Researcher: The target is the addiction module toxin RelE: MQVIFDDRGCKSFFKKYNRQKKIIKDLIEKAIVKEVTTGMTKIKLASRKRIKGQKIYEFRLNLGTIGSARIAFSVFKDQATIYFISKDIEKASFSKAFEKILR

The starting nanobody, numbered sequentially along its chain, is: EVQLVESGGGLVQPGGSLRLSCAASGRTSSVYLMGWFRQAPGKGRELVASIFLGSGTTYYPDSVEGRFTISRDNAKRMVYLQMNSLRAEDTAVYYCAAASGDPPKPGYAYWGQGTQVTVSS

Predicted structure:
């Protein structure tokens, strides 16, 4: 599975955690692959809006030494696109921040 | 619509091997992920192997890693499960499942009828 990080919602996060960028990407990729392969049972909608006709899901994951985070993502065939990453693990606050990025 | 048909189940002794096959037919062009699940009596259905049809990337839970191998033949629209070092706890109905990207639905949308695997002396 290809995992693509969209700059618009991910750039500032990776700028803040630049030294851990490779490790964080690997952890996110592994978590996405696990979620998709096990049947996407832990996801929730991140927004009522769609991107390129695709529903956008979110879930919380552990990023090792930097702690927990939430991501917003979509899946189309063999590709996942990460649209937003945030350390804000509260769903309501995360969803609000993500919808500001979509504007 | 996608149809999935499993074959290759049967009775095998502990420590033995068995190979399951899954034939996919119908509107398979958007199927991107196939997997094998199993369900023992009184238990929930659990994943035992998945494969992304494009990249060939595989995923296994710890309970079967090193013993089970999933493979694909995209030209024949086939997915296989090689099961080695079988144990009594591997006894279950084994299901083939497929995820499709068109229309986009979360998780595995298509399932076969299942094939029984029994590990017993």
């Amino acid at each position: 599975m290809q995992v693509i990080f969209d700059d618009r919602g991910c750039k500032s996060f990776f700028k803040k955690y630049n030294r851990q960028k490779k490790i964080i990407k690997d952890l996110i990729e592994k978590a996405i692959v696990k979620e998709v392969t096990t049947g996407m049972t832990k996801i929730k909608l991140a927004s009522r809006k769609r991107i390129k006709g695709q529903k956008i899901y979110e879930f919380r994951l552990n990023l090792g030494t930097i702690g927990s985070a939430r991501i917003a993502f979509s899946v189309f065939k063999d590709q996942a696109t990460i649209y937003f990453i945030s350390k804000d693990i509260e769903k309501a606050s995360f969803s609000k921040a993500f919808e500001k990025i979509l504007r | 619509e996608v149809q999935l048909v499993e074959s290759g189940g049967g009775l095998v002794q502990p420590g033995g091997s068995l190979r399951l096959s899954c034939a996919a037919s119908g509107r398979t062009s958007s199927v991107y992920l196939m997997g094998w699940f199993r369900q023992a009596p009184g238990k929930g259905r659990e994943l035992v192997a998945s494969i992304f049809l494009g990249s060939g990337t595989t995923y296994y839970p710890d309970s079967v890693e090193g013993r089970f191998t999933i493979s694909r033949d995209n030209a024949k629209r086939m997915v296989y499960l090689q099961m080695n070092s079988l144990r009594a706890e591997d006894t279950a109905v084994y299901y083939c499942a497929a995820a499709s990207g068109d229309p986009p639905k979360p998780g595995y949308a298509y399932w076969g009828q299942g094939t029984q695997v029994t590990v017993s002396s």

Modeller: All the structures and binding outcomes here are computed, and none is an experimental measurement.

Researcher: What happens with arginine in place of Pro104 and threonine in place of Gly107, both in the nanobody's CDR3?

Modeller: Predicted binding is improved. Position 104 has no stable contact with either side chain, but Thr107 rests against target Gly39, which the glycine only grazed. Binder Ser50 and Tyr108 gain hydrogen bonds to target Thr37, while contacts with target Val36 and Val75 lapse. Threonine looks the likelier contributor, though the edits are not separated. Both are kept, and this design becomes the parent for the next trial.

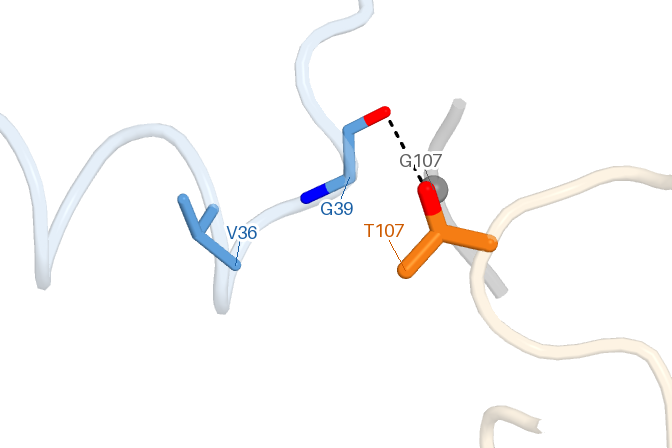
Threonine in place of Gly107 beside target Val36 and Gly39, with the old residue gray, the new one orange and the target blue. These views use one predicted model apiece and draw its polar contacts as dashes; the text follows the consensus of the predictions, so the two can differ.

Researcher: And serine in place of Tyr32 in CDR1, with methionine in place of Thr57 in CDR2?

Modeller: Predicted binding is greatly reduced, and no reliable pose emerges. In the parent, Tyr32 lies against target Lys77, while Thr57 touches target Val33 and hydrogen-bonds to the backbone of target Met1. Serine lacks the ring and methionine the hydroxyl, so either could be responsible.

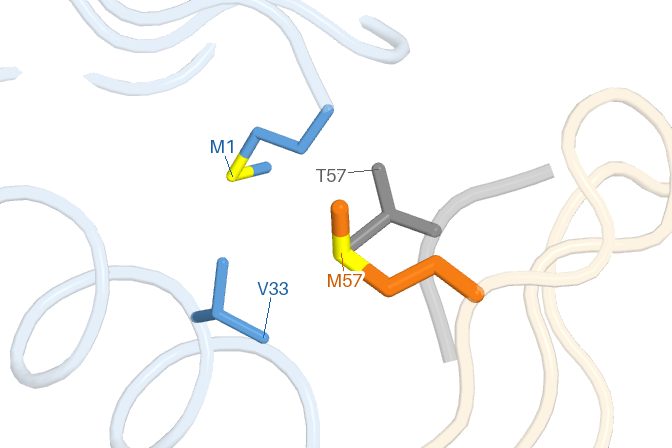
Methionine in place of Thr57, with target Met1 and Val33.

Researcher: What about glycine in place of Tyr32, alone?

Modeller: That reduces predicted binding. The contact with target Lys77 disappears and nothing replaces it. An aromatic ring can cover the hydrocarbon stem of a lysine, which is probably its value in this pose.

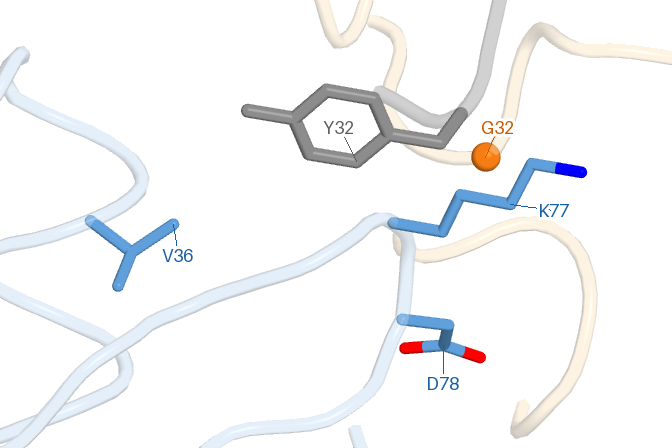
Glycine in place of Tyr32, near target Val36, Lys77 and Asp78.

Researcher: How do alanine in place of Leu33 in CDR1 and tyrosine in place of Ser55 in CDR2 fare?

Modeller: Predicted binding is sharply reduced, with no dependable placement of the binder. The parent's Leu33 touches target Thr37, and its Ser55 hydrogen-bonds to target Asp78 and the Met1 backbone. Alanine shortens the reach, while tyrosine may be too bulky for a close polar fit. The pair hides which matters more.

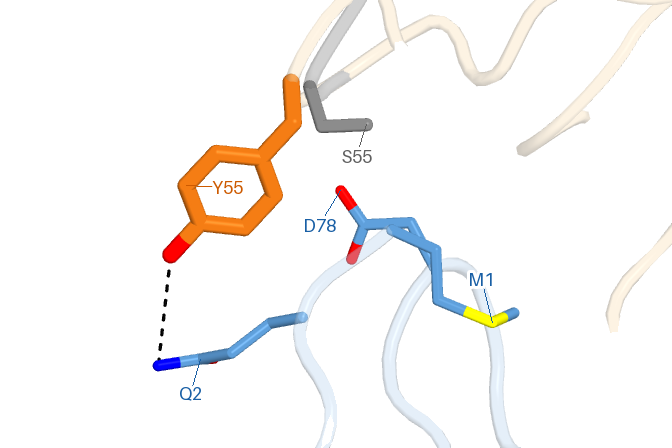
Tyrosine in place of Ser55, with target Met1, Gln2 and Asp78.

Researcher: What comes of leucine in place of Tyr59 in CDR2 and asparagine in place of Tyr108 in CDR3?

Modeller: A large reduction in predicted binding, and again no trustworthy pose. Both tyrosines press on Thr37 in the target's helix; Tyr59 also covers target Lys34, and Tyr108 hydrogen-bonds to the side chain and backbone of Thr37. The smaller replacements probably cannot enclose that threonine as the rings do.

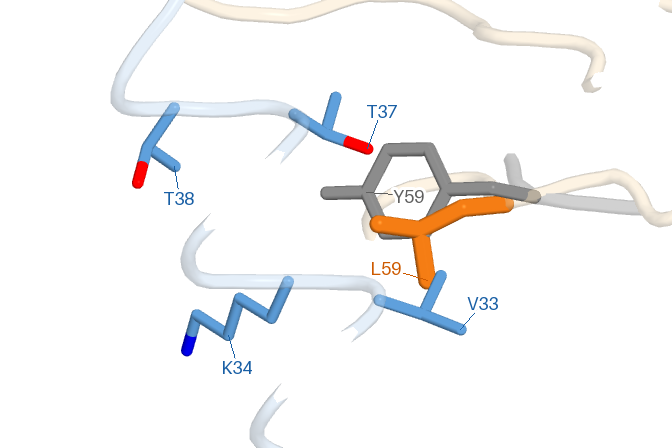
Leucine in place of Tyr59, facing target Val33, Lys34, Thr37 and Thr38.

Researcher: And alanine in place of Ser50, in CDR2?

Modeller: This improves predicted binding. Serine's hydrogen bond to target Thr37 gives way to a nonpolar contact, and binder Tyr108 also loses its bond to that side chain. In return, binder Leu33, Phe52 and Tyr108 settle against target Val36, Thr37 and Gly39, respectively. Snug packing seems worth more here than those hydrogen bonds. Ala50 joins the parent.

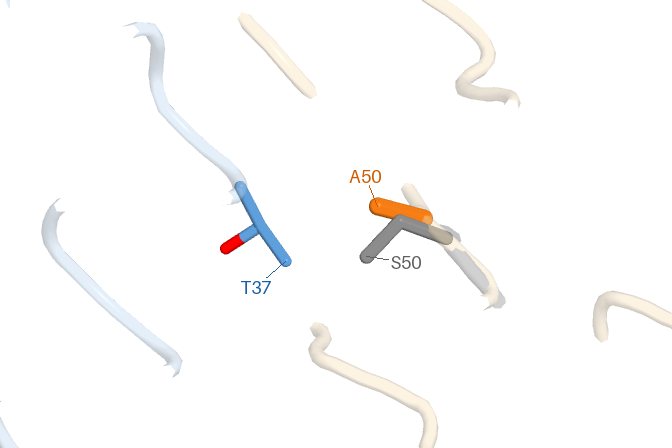
Alanine in place of Ser50, next to target Thr37.

Researcher: What about glycine in place of Tyr32, together with serine in place of Lys105 in CDR3?

Modeller: Predicted binding is strongly reduced. Position 32 lets go of target Lys77, and Ser105 only brushes target Tyr57, where the lysine had no lasting contact. Binder Pro103 and Arg104 pick up contacts around target Gln54, Lys55 and Phe76, but binder Thr107 loses its packing and hydrogen bond at target Gly39. The loop's new contacts apparently do not cover the losses.

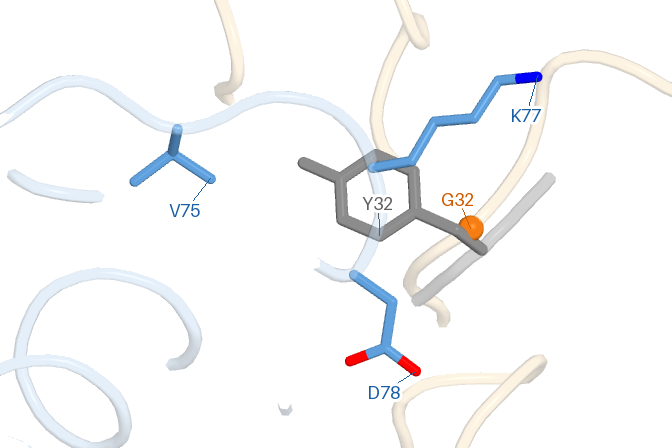
Glycine in place of Tyr32, near target Val75, Lys77 and Asp78.

Researcher: How about serine in place of Ala50 and lysine in place of Thr58, both in CDR2?

Modeller: Together they reduce predicted binding. Ser50 still touches target Thr37, and position 58 stays at the fringe of target Val33, but binder Leu33 loses target Val36. That contact arrived with Ala50, so the serine is the natural suspect, although the lysine may contribute.

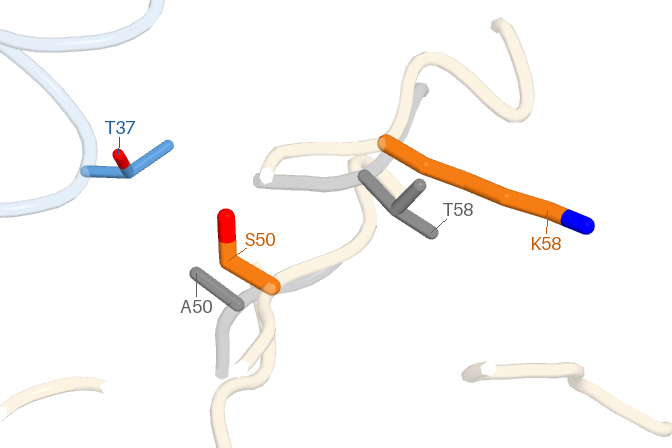
Serine in place of Ala50 and lysine in place of Thr58, with target Thr37.

Researcher: And isoleucine in place of Ser55, with glutamate in place of Tyr59?

Modeller: Predicted binding is much reduced, and the pose is uncertain. Isoleucine has no hydroxyl to offer the backbone of target Met1. Glutamate might pair with target Lys34, but it removes the ring lying over Lys34 and Thr37. Either loss could account for the result.

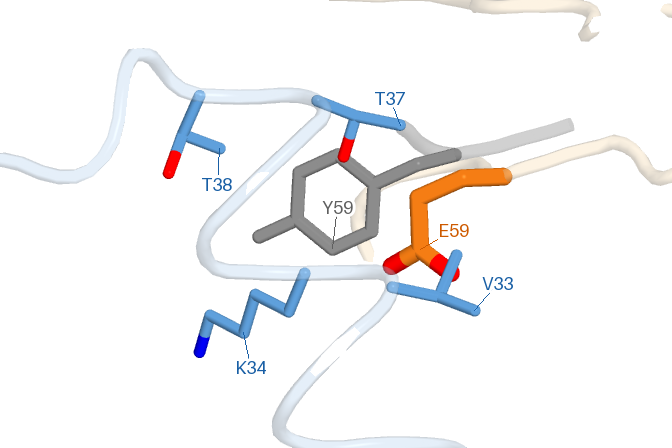
Glutamate in place of Tyr59, facing target Val33, Lys34, Thr37 and Thr38.

Researcher: What does glycine in place of Tyr32 do alone, now that the parent has Ala50?

Modeller: Predicted binding is reduced here too. The contact with target Lys77 goes, and neighbouring binder Leu33 comes off target Val36, suggesting that the ring also helps position CDR1.

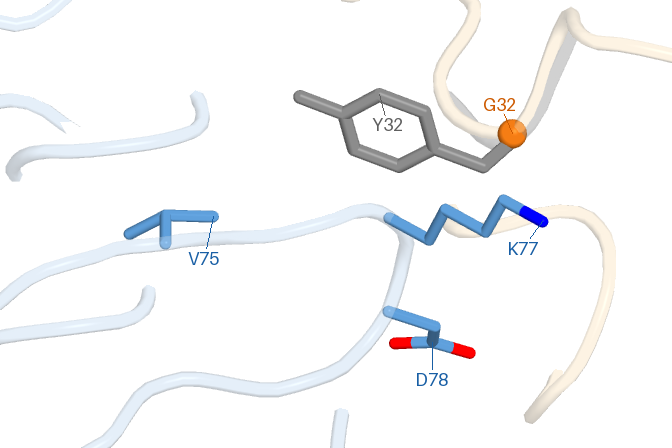
Glycine in place of Tyr32, with target Val75, Lys77 and Asp78.

Researcher: And arginine in place of Tyr32?

Modeller: The result is reduced predicted binding. Arginine keeps touching target Lys77 and forms a salt bridge with target Asp78, but it brings its positive charge close to the lysine's. Binder Phe52 and Ser55 lose contacts with Asp78, and binder Leu33 leaves target Val36. The salt bridge seems not to repay the repulsion and disruption.

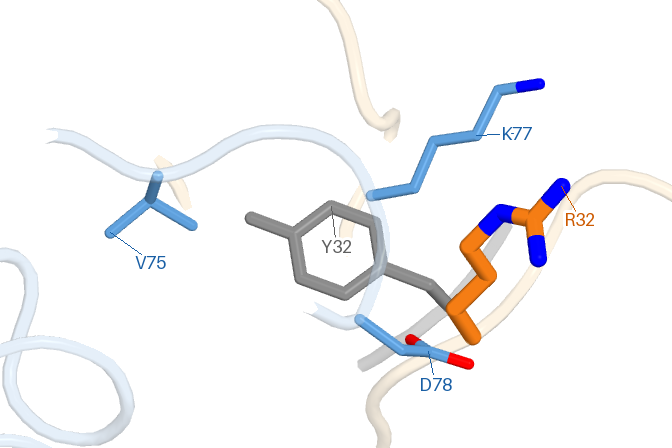
Arginine in place of Tyr32, beside target Val75, Lys77 and Asp78.

Researcher: What about aspartate in place of Ser30, also in CDR1, with glycine in place of Tyr32?

Modeller: Predicted binding ends up reduced. Asp30 makes a salt bridge with target Lys77, which serine hardly reached, and the backbone of binder Gly54 hydrogen-bonds to target Asp78. Gly32, however, only skims the lysine. Exposed charge pairs compete with water, which may be why this one does not make up for the ring.

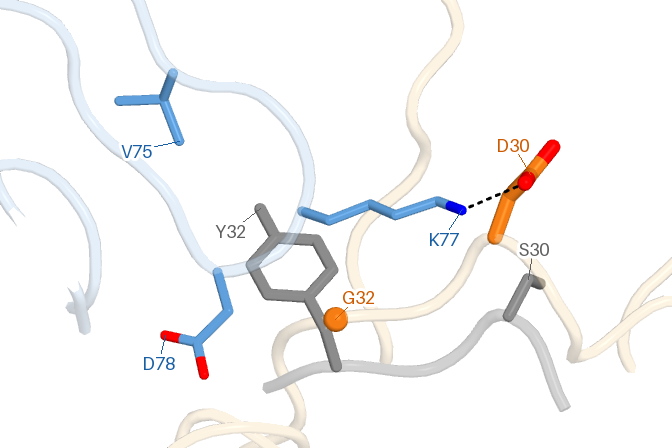
Aspartate in place of Ser30 and glycine in place of Tyr32, near target Val75, Lys77 and Asp78.

Researcher: And serine in place of Lys105 by itself?

Modeller: It reduces predicted binding. Neither side chain holds a stable contact with the target, so direct contacts do not explain this. Binder Thr107 does lose its hydrogen bond to the backbone of target Gly39, as in the earlier trial with Ser105, hinting at an effect on the shape of CDR3.

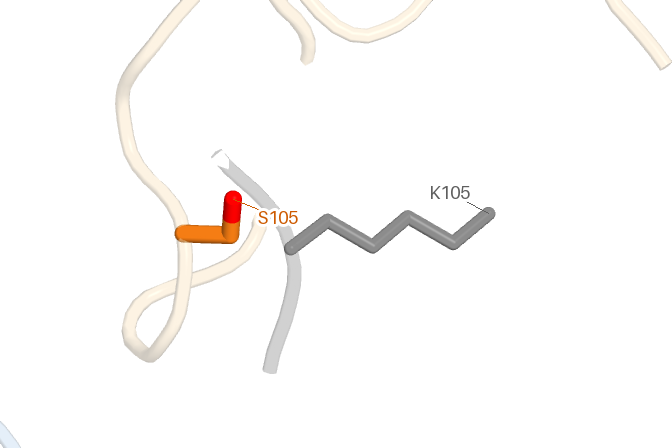
Serine in place of Lys105, with no target residue close enough to be drawn.

Researcher: What follows from histidine in place of Leu33 and arginine in place of Thr57?

Modeller: Predicted binding is reduced. The more polar His33 keeps target Thr37 but loses Val36, and Arg57 keeps target Val33 but loses the hydrogen bond to the Met1 backbone. Binder Phe52 and Ser55 also give up contacts with target Asp78. Each edit removes something plausibly useful, so neither can be singled out.

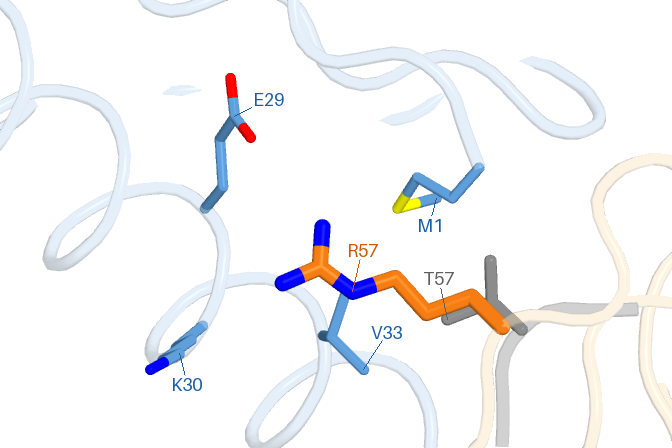
Arginine in place of Thr57, with target Met1, Glu29, Lys30 and Val33.

Researcher: How about tyrosine in place of Ser100 and asparagine in place of Thr107, both in CDR3?

Modeller: Predicted binding is heavily reduced. Ser100 was just within reach of target Lys77, and the tyrosine finds no regular partner. Asn107 still touches target Gly39 but lacks threonine's hydrogen bond to its backbone. That loss may matter, though the contacts change too little to explain so large a drop.

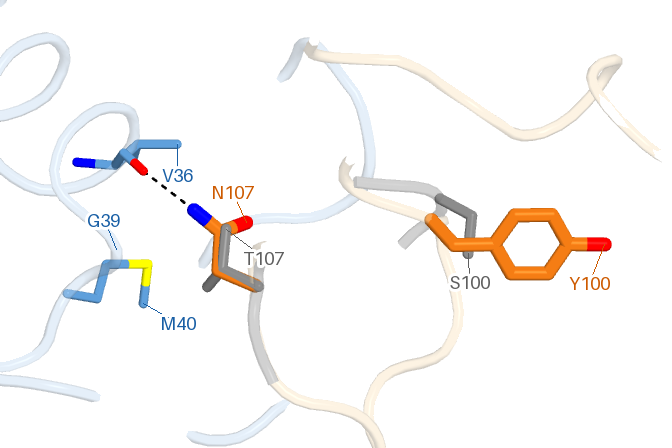
Asparagine in place of Thr107 and tyrosine in place of Ser100, with target Val36, Gly39 and Met40.

Researcher: And serine in place of Ala50, with glycine in place of Thr107?

Modeller: Restoring these starting residues greatly reduces predicted binding. Ser50 stays against target Thr37, but Gly107 loses the hydrogen bond and most of the contact at target Gly39. In CDR2, binder Ser55 loses its bond to target Asp78, and binder Thr57 leaves target Met1 and Val33. This fits a role for Thr107 without isolating it.

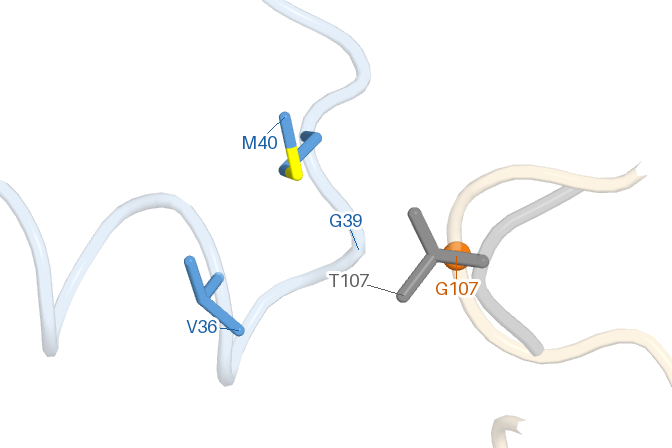
Glycine in place of Thr107, near target Val36, Gly39 and Met40.

Researcher: What about glycine in place of Tyr32, with valine in place of Pro103 in CDR3?

Modeller: Predicted binding is improved, and the pose shifts. Proline only grazed the target around Arg50 and Gln54, whereas Val103 lies against Val75 in a target strand and makes a backbone-to-backbone hydrogen bond with it. Unlike proline, valine has a backbone NH, and its branched shape favors strands.

Gly32 has little contact itself, but the backbones of binder Ser29 and Gly54 now bond to target Lys77 and Asp78, respectively, while binder Leu33 leaves target Val36 and Thr37. Since Gly32 alone reduces predicted binding, valine seems to make the difference, though it may need the room the glycine leaves. Both edits enter the parent.

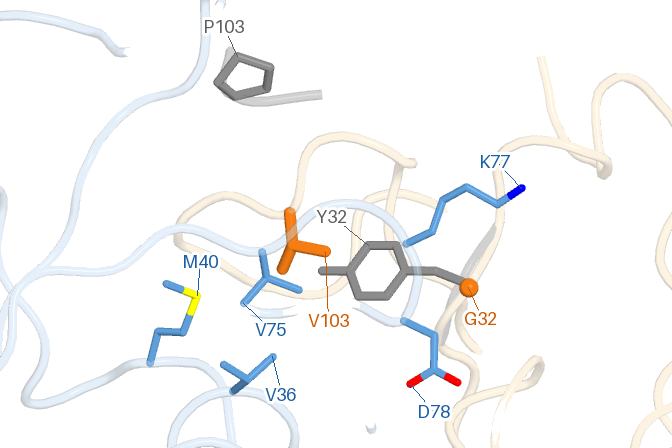
Valine in place of Pro103 and glycine in place of Tyr32, with the old binder laid onto the new pose beside target Val36, Met40, Val75, Lys77 and Asp78.

Researcher: And phenylalanine in place of Arg104?

Modeller: Predicted binding is reduced by a wide margin. The edit removes a positive charge near target Arg50 and sets a ring against target Lys55 and Tyr57. However, binder Asp102 loses target Gln54, and binder Val103 loses its backbone bond to target Val75. The ring probably draws the loop out of its strand pairing.

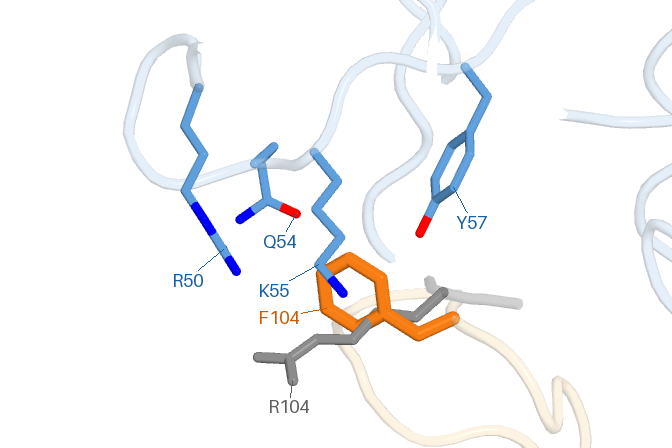
Phenylalanine in place of Arg104, with target Arg50, Gln54, Lys55 and Tyr57.

Researcher: Which design is best overall?

Modeller: The one carrying Gly32, Ala50, Val103, Arg104 and Thr107. Its predicted binding is greatly improved over the start, and its interface is modelled with confidence. Its sequence is: EVQLVESGGGLVQPGGSLRLSCAASGRTSSVGLMGWFRQAPGKGRELVAAIFLGSGTTYYPDSVEGRFTISRDNAKRMVYLQMNSLRAEDTAVYYCAAASGDVRKPTYAYWGQGTQVTVSS

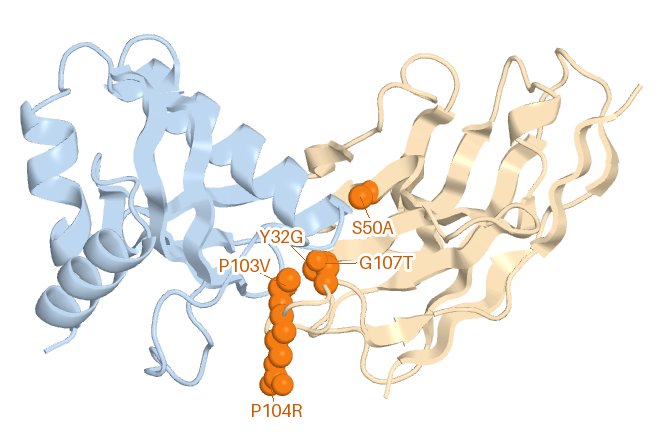
The whole final complex, with the target pale blue, the binder pale orange and the side chains that differ from the start as orange spheres.

Researcher: So what does this target want from a binder?

Modeller: The predictions favor enclosing target Thr37 with nonpolar and aromatic side chains: binder Leu47, Phe52, Tyr59 and Tyr108, with a small alanine at position 50. They also favor short hydroxyl side chains facing exposed target backbone, with binder Ser55 and Thr57 at Met1, and binder Thr107 at the Val36 to Gly39 stretch. Much of the evidence for these residues comes from paired edits.

In the best pose, CDR3 pairs with the target's strand, joining binder Gly101 to Lys77 and binder Val103 to Val75, so position 103 suits a strand-forming residue. Binder Asp102 bonds to target Gln54, and the long Lys105 reaches the backbone of target Met40, Thr41 and Ile43.

The predictions disfavor a bulky ring at binder position 104, serine at 50 or 105, and trading packing or backbone bonds for salt bridges to target Lys77 or Asp78. They favor keeping Tyr32 against target Lys77 unless, as with Val103, the binder shifts and holds that strand through its backbone.